Shaping a minibinder against a Rhizobium TniQ family protein

The binder covers a largely nonpolar surface of its target, a TniQ family protein from Rhizobium, where a helix, neighbouring strands and a loop meet. The starting minibinder has 83 residues and lays its fourth helix across this surface, with its third helix and the connecting loop alongside.

Target sequence: MIRDIADRLRGEYEYLFHDSMRDLPDGWTEPLVHLLERMYRLSTVGPSNFMSPGLITWVNLRVEVGSSSASAFAMPIMAPGKWHPTRALECVEALLAFHRSTQETCSVCGSEGHLRMRILGGTNEGVYCEEHAGGVA

Starting binder: MSEILEAFEKGDIDAIKKYVKEYFKDSGLDVSEEELRSIAEEVKSNFPEATAGDDDYSAEGLLILLKAILKQYVMFYRFKASN

Predicted complex (target, then binder):
Amino acid sequence: MIRDIADRLRGEYEYLFHDSMRDLPDGWTEPLVHLLERMYRLSTVGPSNFMSPGLITWVNLRVEVGSSSASAFAMPIMAPGKWHPTRALECVEALLAFHRSTQETCSVCGSEGHLRMRILGGTNEGVYCEEHAGGVA
Amino acid sequence: MSEILEAFEKGDIDAIKKYVKEYFKDSGLDVSEEELRSIAEEVKSNFPEATAGDDDYSAEGLLILLKAILKQYVMFYRFKASN
């Protein structure tokens, strides 16, 4: 991930942003932004996101990066009892949507992509658009 | 009150671990006893107590929450197995 974008996201999502997110390929930045926005809304209680970040940041949100996708994981923390059962289900759906998005998004540029082999000095499986999969070593 | 919610109330880690093991088994995962205990302890430490008169913390609401939490663990272990 581009450093300036990661630093901005850490500032905007202080309690949700985890340093594991910095390891995301550049093309998966937009899927992460959508995940952070959705998780922030699920974790807030008031009309202003700035007013309640401490009440909503009791999830241990992290990401793991693989060659064919990324996945995100969160533990809904009910202490001090701020999570509703419906919000917990929506949290799971947000994590699944992030995972599916990375499977269809070029990890280099963020265009529509598919799982395929990339040959740049070696053989590597990954999610690429036609432009970035066409790189001949 | 369901048997699993009573286990949470009593702090019966062995009963919670057994429940987690069955959930993982139903999801096609075989995870070590040491990891199952670690998951059971982590879930117990974060699990809220039932509050009378609050629908979000009713027995039904707590079961929904437990299943959502365990679904995330299943997603994690499936991802780790694939990568």

Every structure here, and every gain, loss or tie, is estimated by computation rather than measured. Each variant is built on and compared with the best design so far, called the reference. Residues belong to the binder unless marked as the target's.

Q: What happens on changing Ile69 to Leu, in helix 4?

A: Predicted binding is about the same, so Ile69 stays. Isoleucine touches target Met75 and Pro76, while its isomer keeps only the proline contact, apparently at little cost.

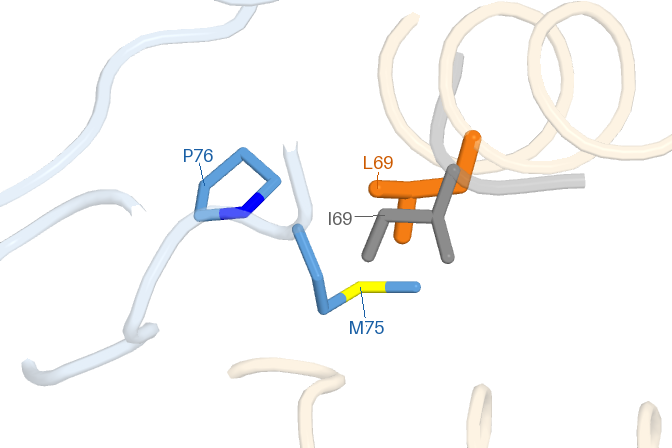
Ile69 to Leu beside target Met75 and Pro76, with the old side chain gray, the new one orange and target residues blue. Only one of the repeated predictions is pictured each time, with dashes for its possible hydrogen bonds; the discussion ignores those that don't recur across predictions.

Q: How does Ala68 to Trp, in the same helix, fare?

A: It is predicted to impair binding and is dropped. Alanine rests against target Ala88, whereas the tryptophan variant cannot be placed reliably. The large ring probably lacks room where the helices approach closely.

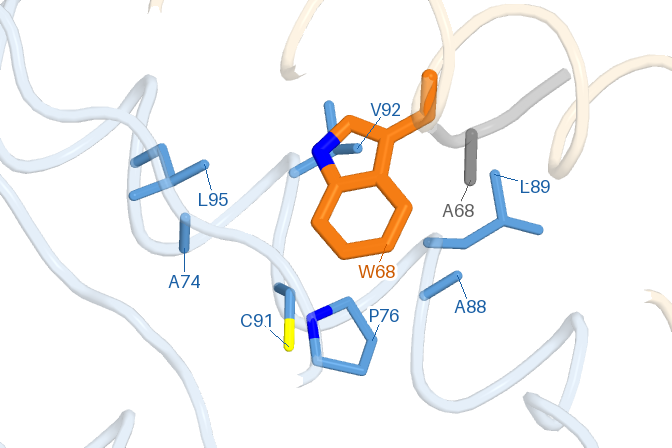
Ala68 to Trp among target Ala88, Leu89 and Val92.

Q: What about Asp54 to Ser in the loop, with Phe76 to Lys in helix 4?

A: The modelled interaction gets stronger, and both changes enter the reference. Neither residue at 54 holds a steady contact, and lysine lies against target Phe73 as phenylalanine did. Asp56 loses its packing against target His84. These contacts do not explain the gain.

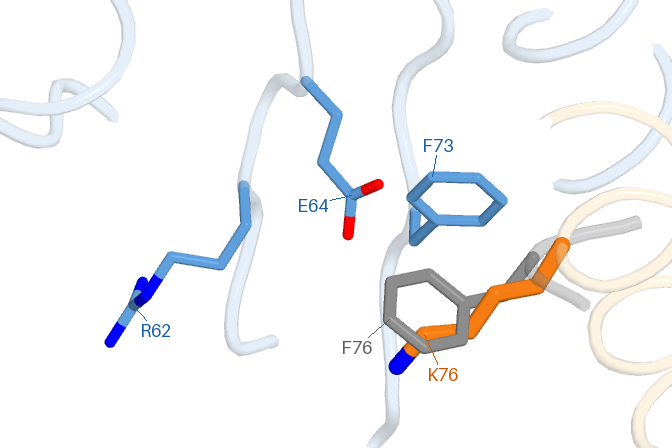
Phe76 to Lys near target Arg62, Glu64 and Phe73.

Q: What follows from Gly61 to Trp, Lys76 to Ile and Phe79 to Leu, all in helix 4?

A: Predicted binding is far weaker, and the reference stands. Gly61 had grazed target Pro85, Lys76 had met target Phe73, and Phe79 had covered target Glu64, Val65, Ala70 and Ser71. The variant yields no trustworthy arrangement, so blame cannot be divided.

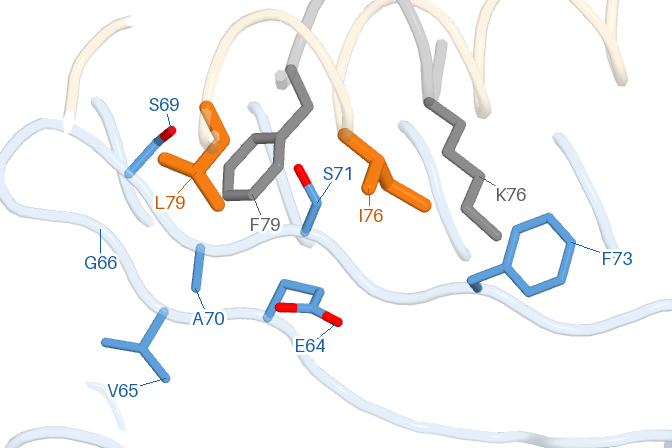
Phe79 to Leu and Lys76 to Ile near target Glu64, Val65, Ala70, Ser71 and Phe73.

Q: Does Glu49 to Ile, in helix 3, make a difference?

A: It comes out ahead in the prediction and is kept. Glutamate had no lasting partner, while isoleucine meets target Pro76 and Met78, a nonpolar patch that plausibly suits it better. Ala52 also gains a backbone hydrogen bond with target Gly81, and Gln72 packs against target Ala74.

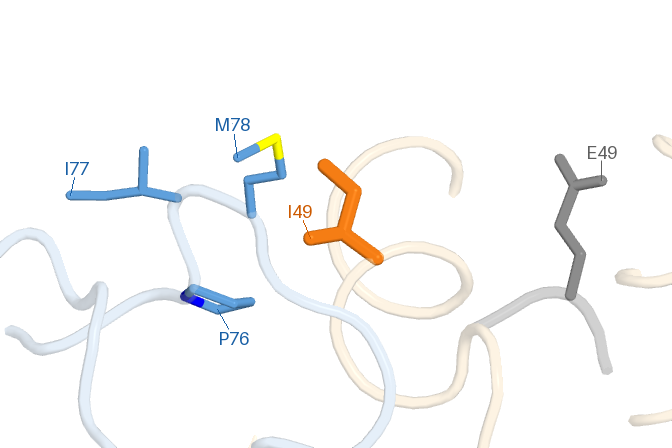
Glu49 to Ile by target Pro76, Ile77 and Met78, with the old binder laid onto the new pose.

Q: And Leu65 to Ile, in helix 4?

A: The calculation favors it, so Ile65 is carried forward. Leucine touched only target Trp83; isoleucine also reaches target His84 and Pro85. Branching nearer the backbone may fit this stretch more closely.

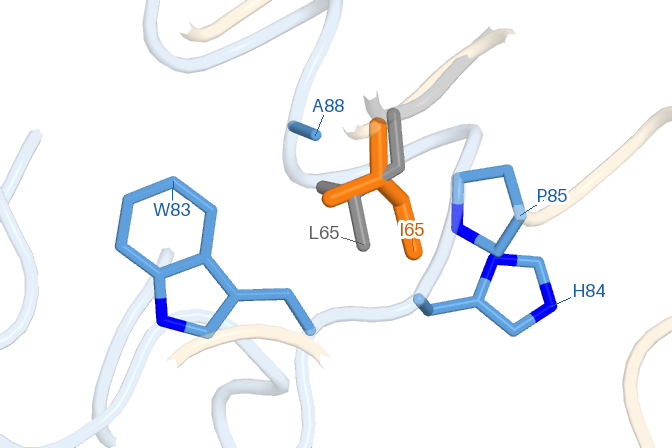
Leu65 to Ile beside target Trp83, His84 and Pro85.

Q: What does Lys80 to Phe do, near the end of helix 4?

A: The modelled interaction gets weaker, and lysine stays. Lysine had no steady contact. The ring finds target Glu64, but Asn83 leaves target Gly66, perhaps a poor exchange.

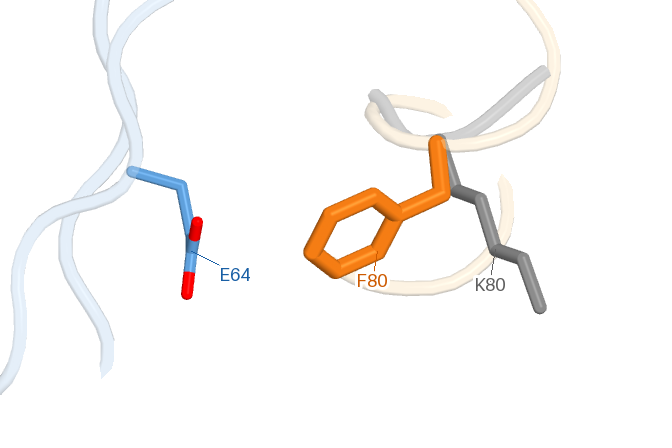
Lys80 to Phe next to target Glu64.

Q: How do Tyr57 to Phe in the loop, and Ile69 to Val and Gln72 to Thr in helix 4, fare together?

A: They fall far behind in the prediction and are discarded. Residue 57 keeps its contacts, and residue 69 trades target Met75 for Pro76. Threonine preserves glutamine's hydrogen bond to the target Ala74 backbone but loses its packing against target Ala74, Met75 and Leu95. The binder shifts, taking Ile49 and Ala50 off target Pro76. The shorter side chains may underfill the centre of the interface.

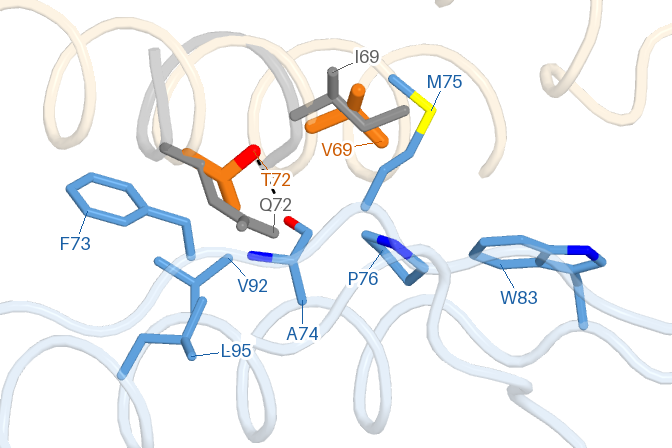
Gln72 to Thr and Ile69 to Val near target Ala74, Met75, Pro76 and Leu95.

Q: What of Ile69 to Asn, Lys71 to Leu and Gln72 to Ile, along helix 4?

A: The calculation disfavors the set, and none is kept. Residue 69 leaves target Met75 and only brushes target Pro76, while residue 71 still meets target Val92. Ile72 finds nonpolar partners, but its side chain cannot hydrogen bond to target Ala74. That loss may contribute, as may a shift that again pulls Ile49 and Ala50 from target Pro76.

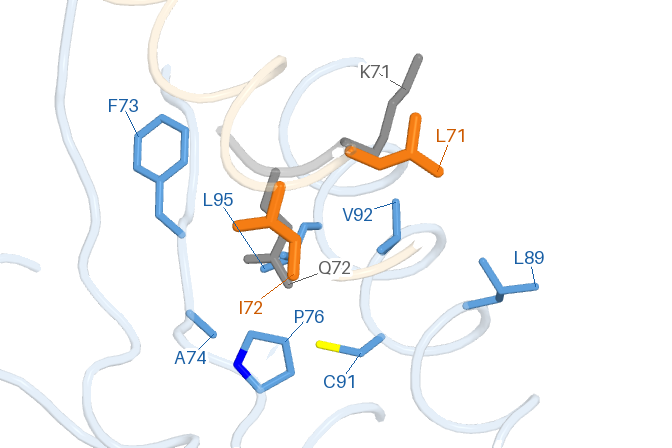
Gln72 to Ile and Lys71 to Leu near target Ala74, Pro76, Val92 and Leu95.

Q: What is the effect of Glu33 to Asp, in helix 3?

A: The prediction is essentially unchanged, and Glu33 remains. The charge is preserved, and neither side chain steadily touches the target.

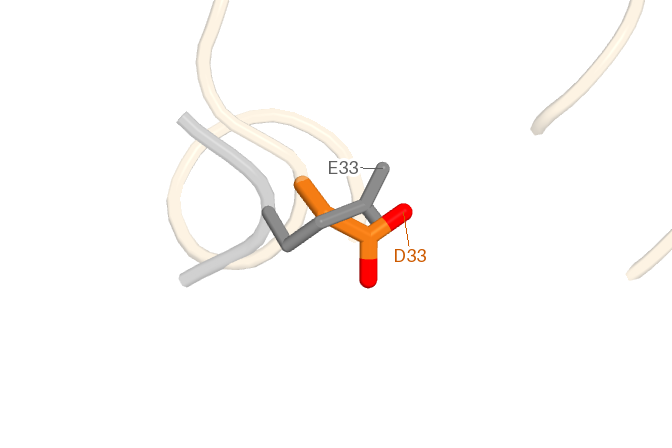
Glu33 to Asp, with no target residue close enough to draw.

Q: How does the binder respond to Lys76 to Trp, in helix 4?

A: Predicted binding is much weaker, so lysine is retained. Tryptophan keeps target Phe73 and adds target Glu64, but the binder moves: Ile49 and Ala50 lose target Pro76, and Gln72 loses target Met75. Accommodating the bulky ring seems to cost contacts elsewhere.

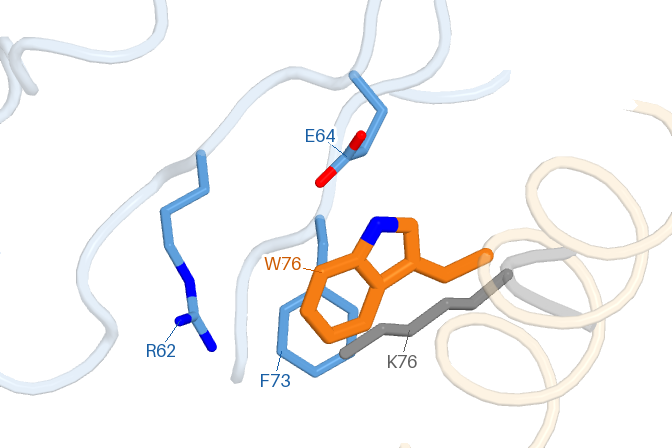
Lys76 to Trp beside target Arg62, Glu64 and Phe73.

Q: What comes of Ala50 to Met in helix 3, with Met75 to His and Lys80 to Phe in helix 4?

A: The trio is predicted to improve binding and becomes the reference. Residue 50 keeps target Pro76 but gives up packing and a backbone hydrogen bond with target Trp83. Where Met75 touched target Leu95 and Leu96, histidine hydrogen bonds to target Ser71 and meets target Phe73, Leu96 and His99; a polar ring may suit this mixed site. Phe80 now reaches target Phe73 as well as Glu64. Since it was disfavored alone, its companions may either reposition it or outweigh its cost.

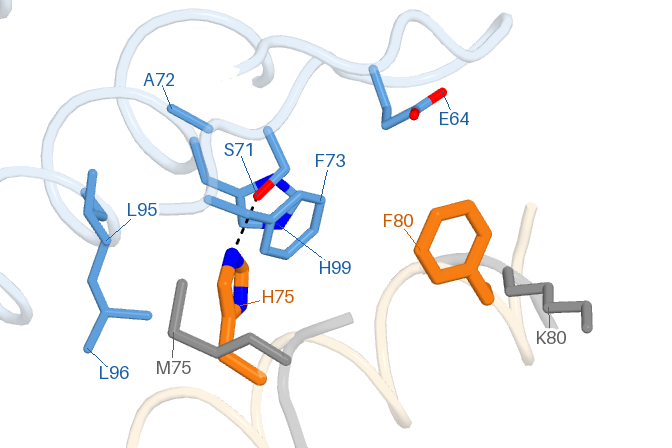
Met75 to His and Lys80 to Phe among target Glu64, Ser71, Phe73, Leu96 and His99.

Q: And Met50 to Trp in helix 3, with Asp55 to Trp in the loop?

A: The calculation gives roughly a tie, leaving the reference as it is. Trp50 extends beyond target Pro76 to target Trp58, Val59, Ala74 and Ala88. Trp55 keeps target Trp83 and adds target Pro47 and Lys82, but loses aspartate's hydrogen bond to the target His84 backbone. Gains and losses may cancel.

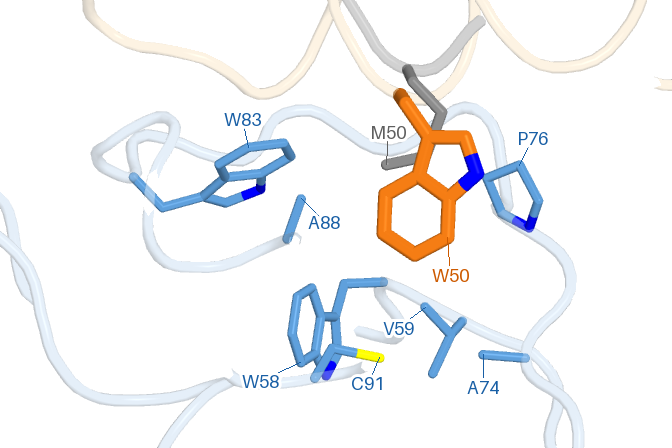
Met50 to Trp among target Trp58, Val59, Ala74, Pro76 and Ala88.

Q: Where do Ile64 to Tyr and Lys67 to Met, in helix 4, lead?

A: The pair comes out behind in the prediction and is set aside. Both original residues touch target Leu89 and neither replacement does, although Tyr64 retains target Pro85 and Thr86. Uncovering that leucine may be the cost, along with Gly53's lost hydrogen bond to target Trp83.

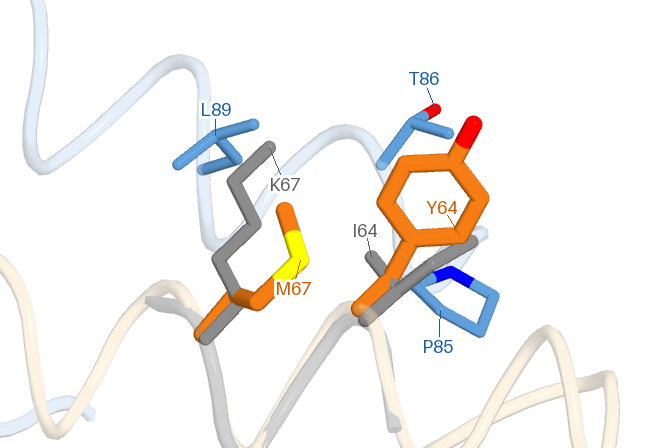
Ile64 to Tyr and Lys67 to Met by target Pro85, Thr86 and Leu89.

Q: What about Ile49 to Thr in helix 3, with Lys67 to Arg in helix 4?

A: The modelled interaction gets far weaker, and neither is adopted. The smaller, more polar threonine lets go of target Pro76 and Ile77, and arginine loses lysine's contact with target Leu89. Gly53 and Asp55 also release target Trp83, though Tyr57 gains a bond to it. Lost nonpolar packing at either changed site could be responsible.

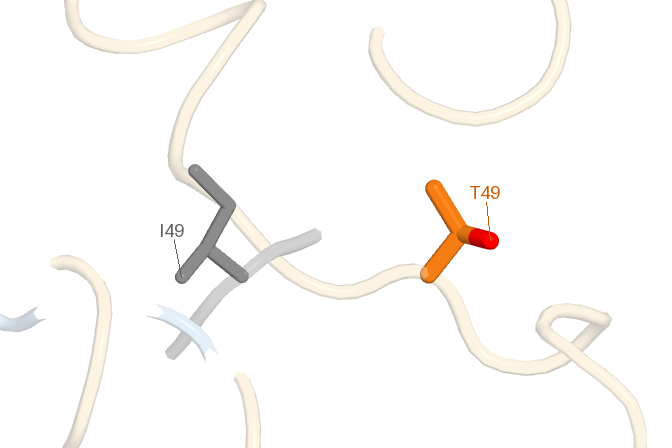
Ile49 to Thr, with the old binder laid onto the new pose and no target residue close enough to draw.

Q: How does Phe79 to Val, late in helix 4, turn out?

A: It is strongly disfavored by the calculation, so Phe79 stays. The ring spans target Glu64, Ala70, Ser71, Phe73 and His99, whereas valine reaches only the histidine. The binder shifts, suggesting that the ring anchors this end.

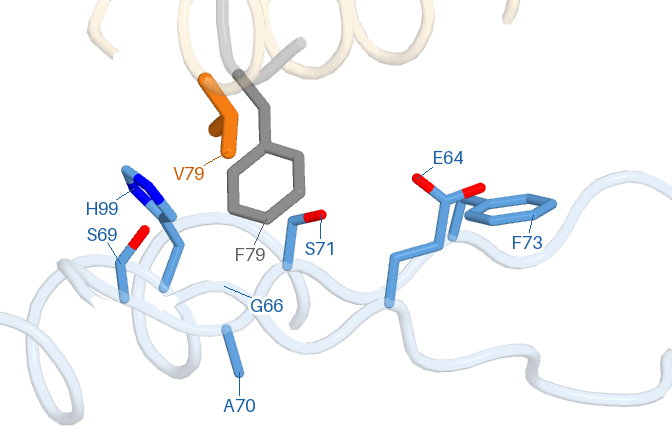
Phe79 to Val near target Glu64, Ala70, Ser71, Phe73 and His99.

Q: What happens with Pro48 to Val, in helix 3?

A: Predicted binding is stronger, and Val48 is kept. Neither residue has a steady target contact, but the surroundings rearrange. Met50 meets target Trp83, Asp56 forms a salt bridge with target Lys82, and Tyr57 leans on that lysine, while Gly53 and Asp55 release target Trp83. Removing proline's backbone constraint may let the helix and loop settle differently.

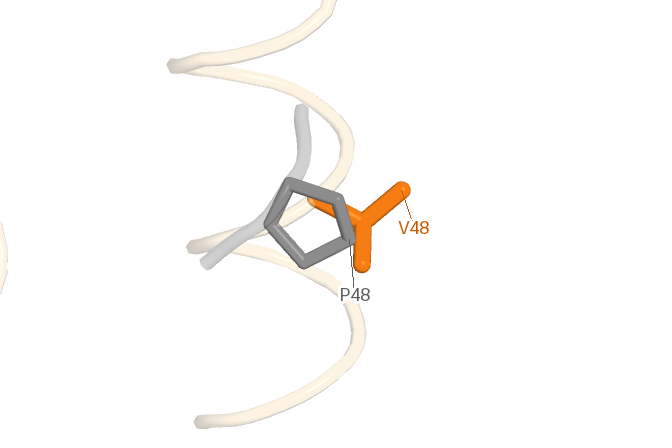
Pro48 to Val, with no target residue near enough to show.

This variant is the best overall, far ahead of the start in the prediction and with a confidently modelled interface. It carries Pro48 to Val, Glu49 to Ile, Ala50 to Met, Asp54 to Ser, Leu65 to Ile, Met75 to His, Phe76 to Lys and Lys80 to Phe.

Final binder: MSEILEAFEKGDIDAIKKYVKEYFKDSGLDVSEEELRSIAEEVKSNFVIMTAGSDDYSAEGLLIILKAILKQYVHKYRFFASN

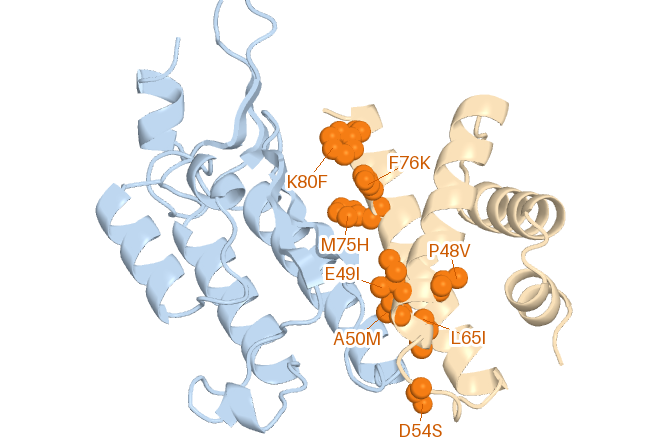
The whole final complex, with the target pale blue, the binder pale orange and side chains that differ from the start as orange spheres.

The predictions favor a binder whose fourth helix fits closely along the target. Isoleucines at 64 and 65 cover target Pro85, a small Ala68 faces target Ala88, Gln72 both packs and hydrogen bonds to the target Ala74 backbone, and the broad ring of Phe79 spans the strands. His75, Lys76 and Phe80 complete the patch around target Ser71 and Phe73, though each is favored only in combination with other changes.

Along the target's loop, the predictions favor a nonpolar Ile49 against target Pro76 and valine over proline at 48, with Met50, Asp56 and Tyr57 engaging the stretch at target Lys82 and Trp83. They argue against tryptophan at 68 or 76 and a small side chain at 79 and, less certainly because those changes came in groups, against replacing Ile64, Lys67 or Gln72. A new local contact is best judged by what the rest of the interface gives up to make it.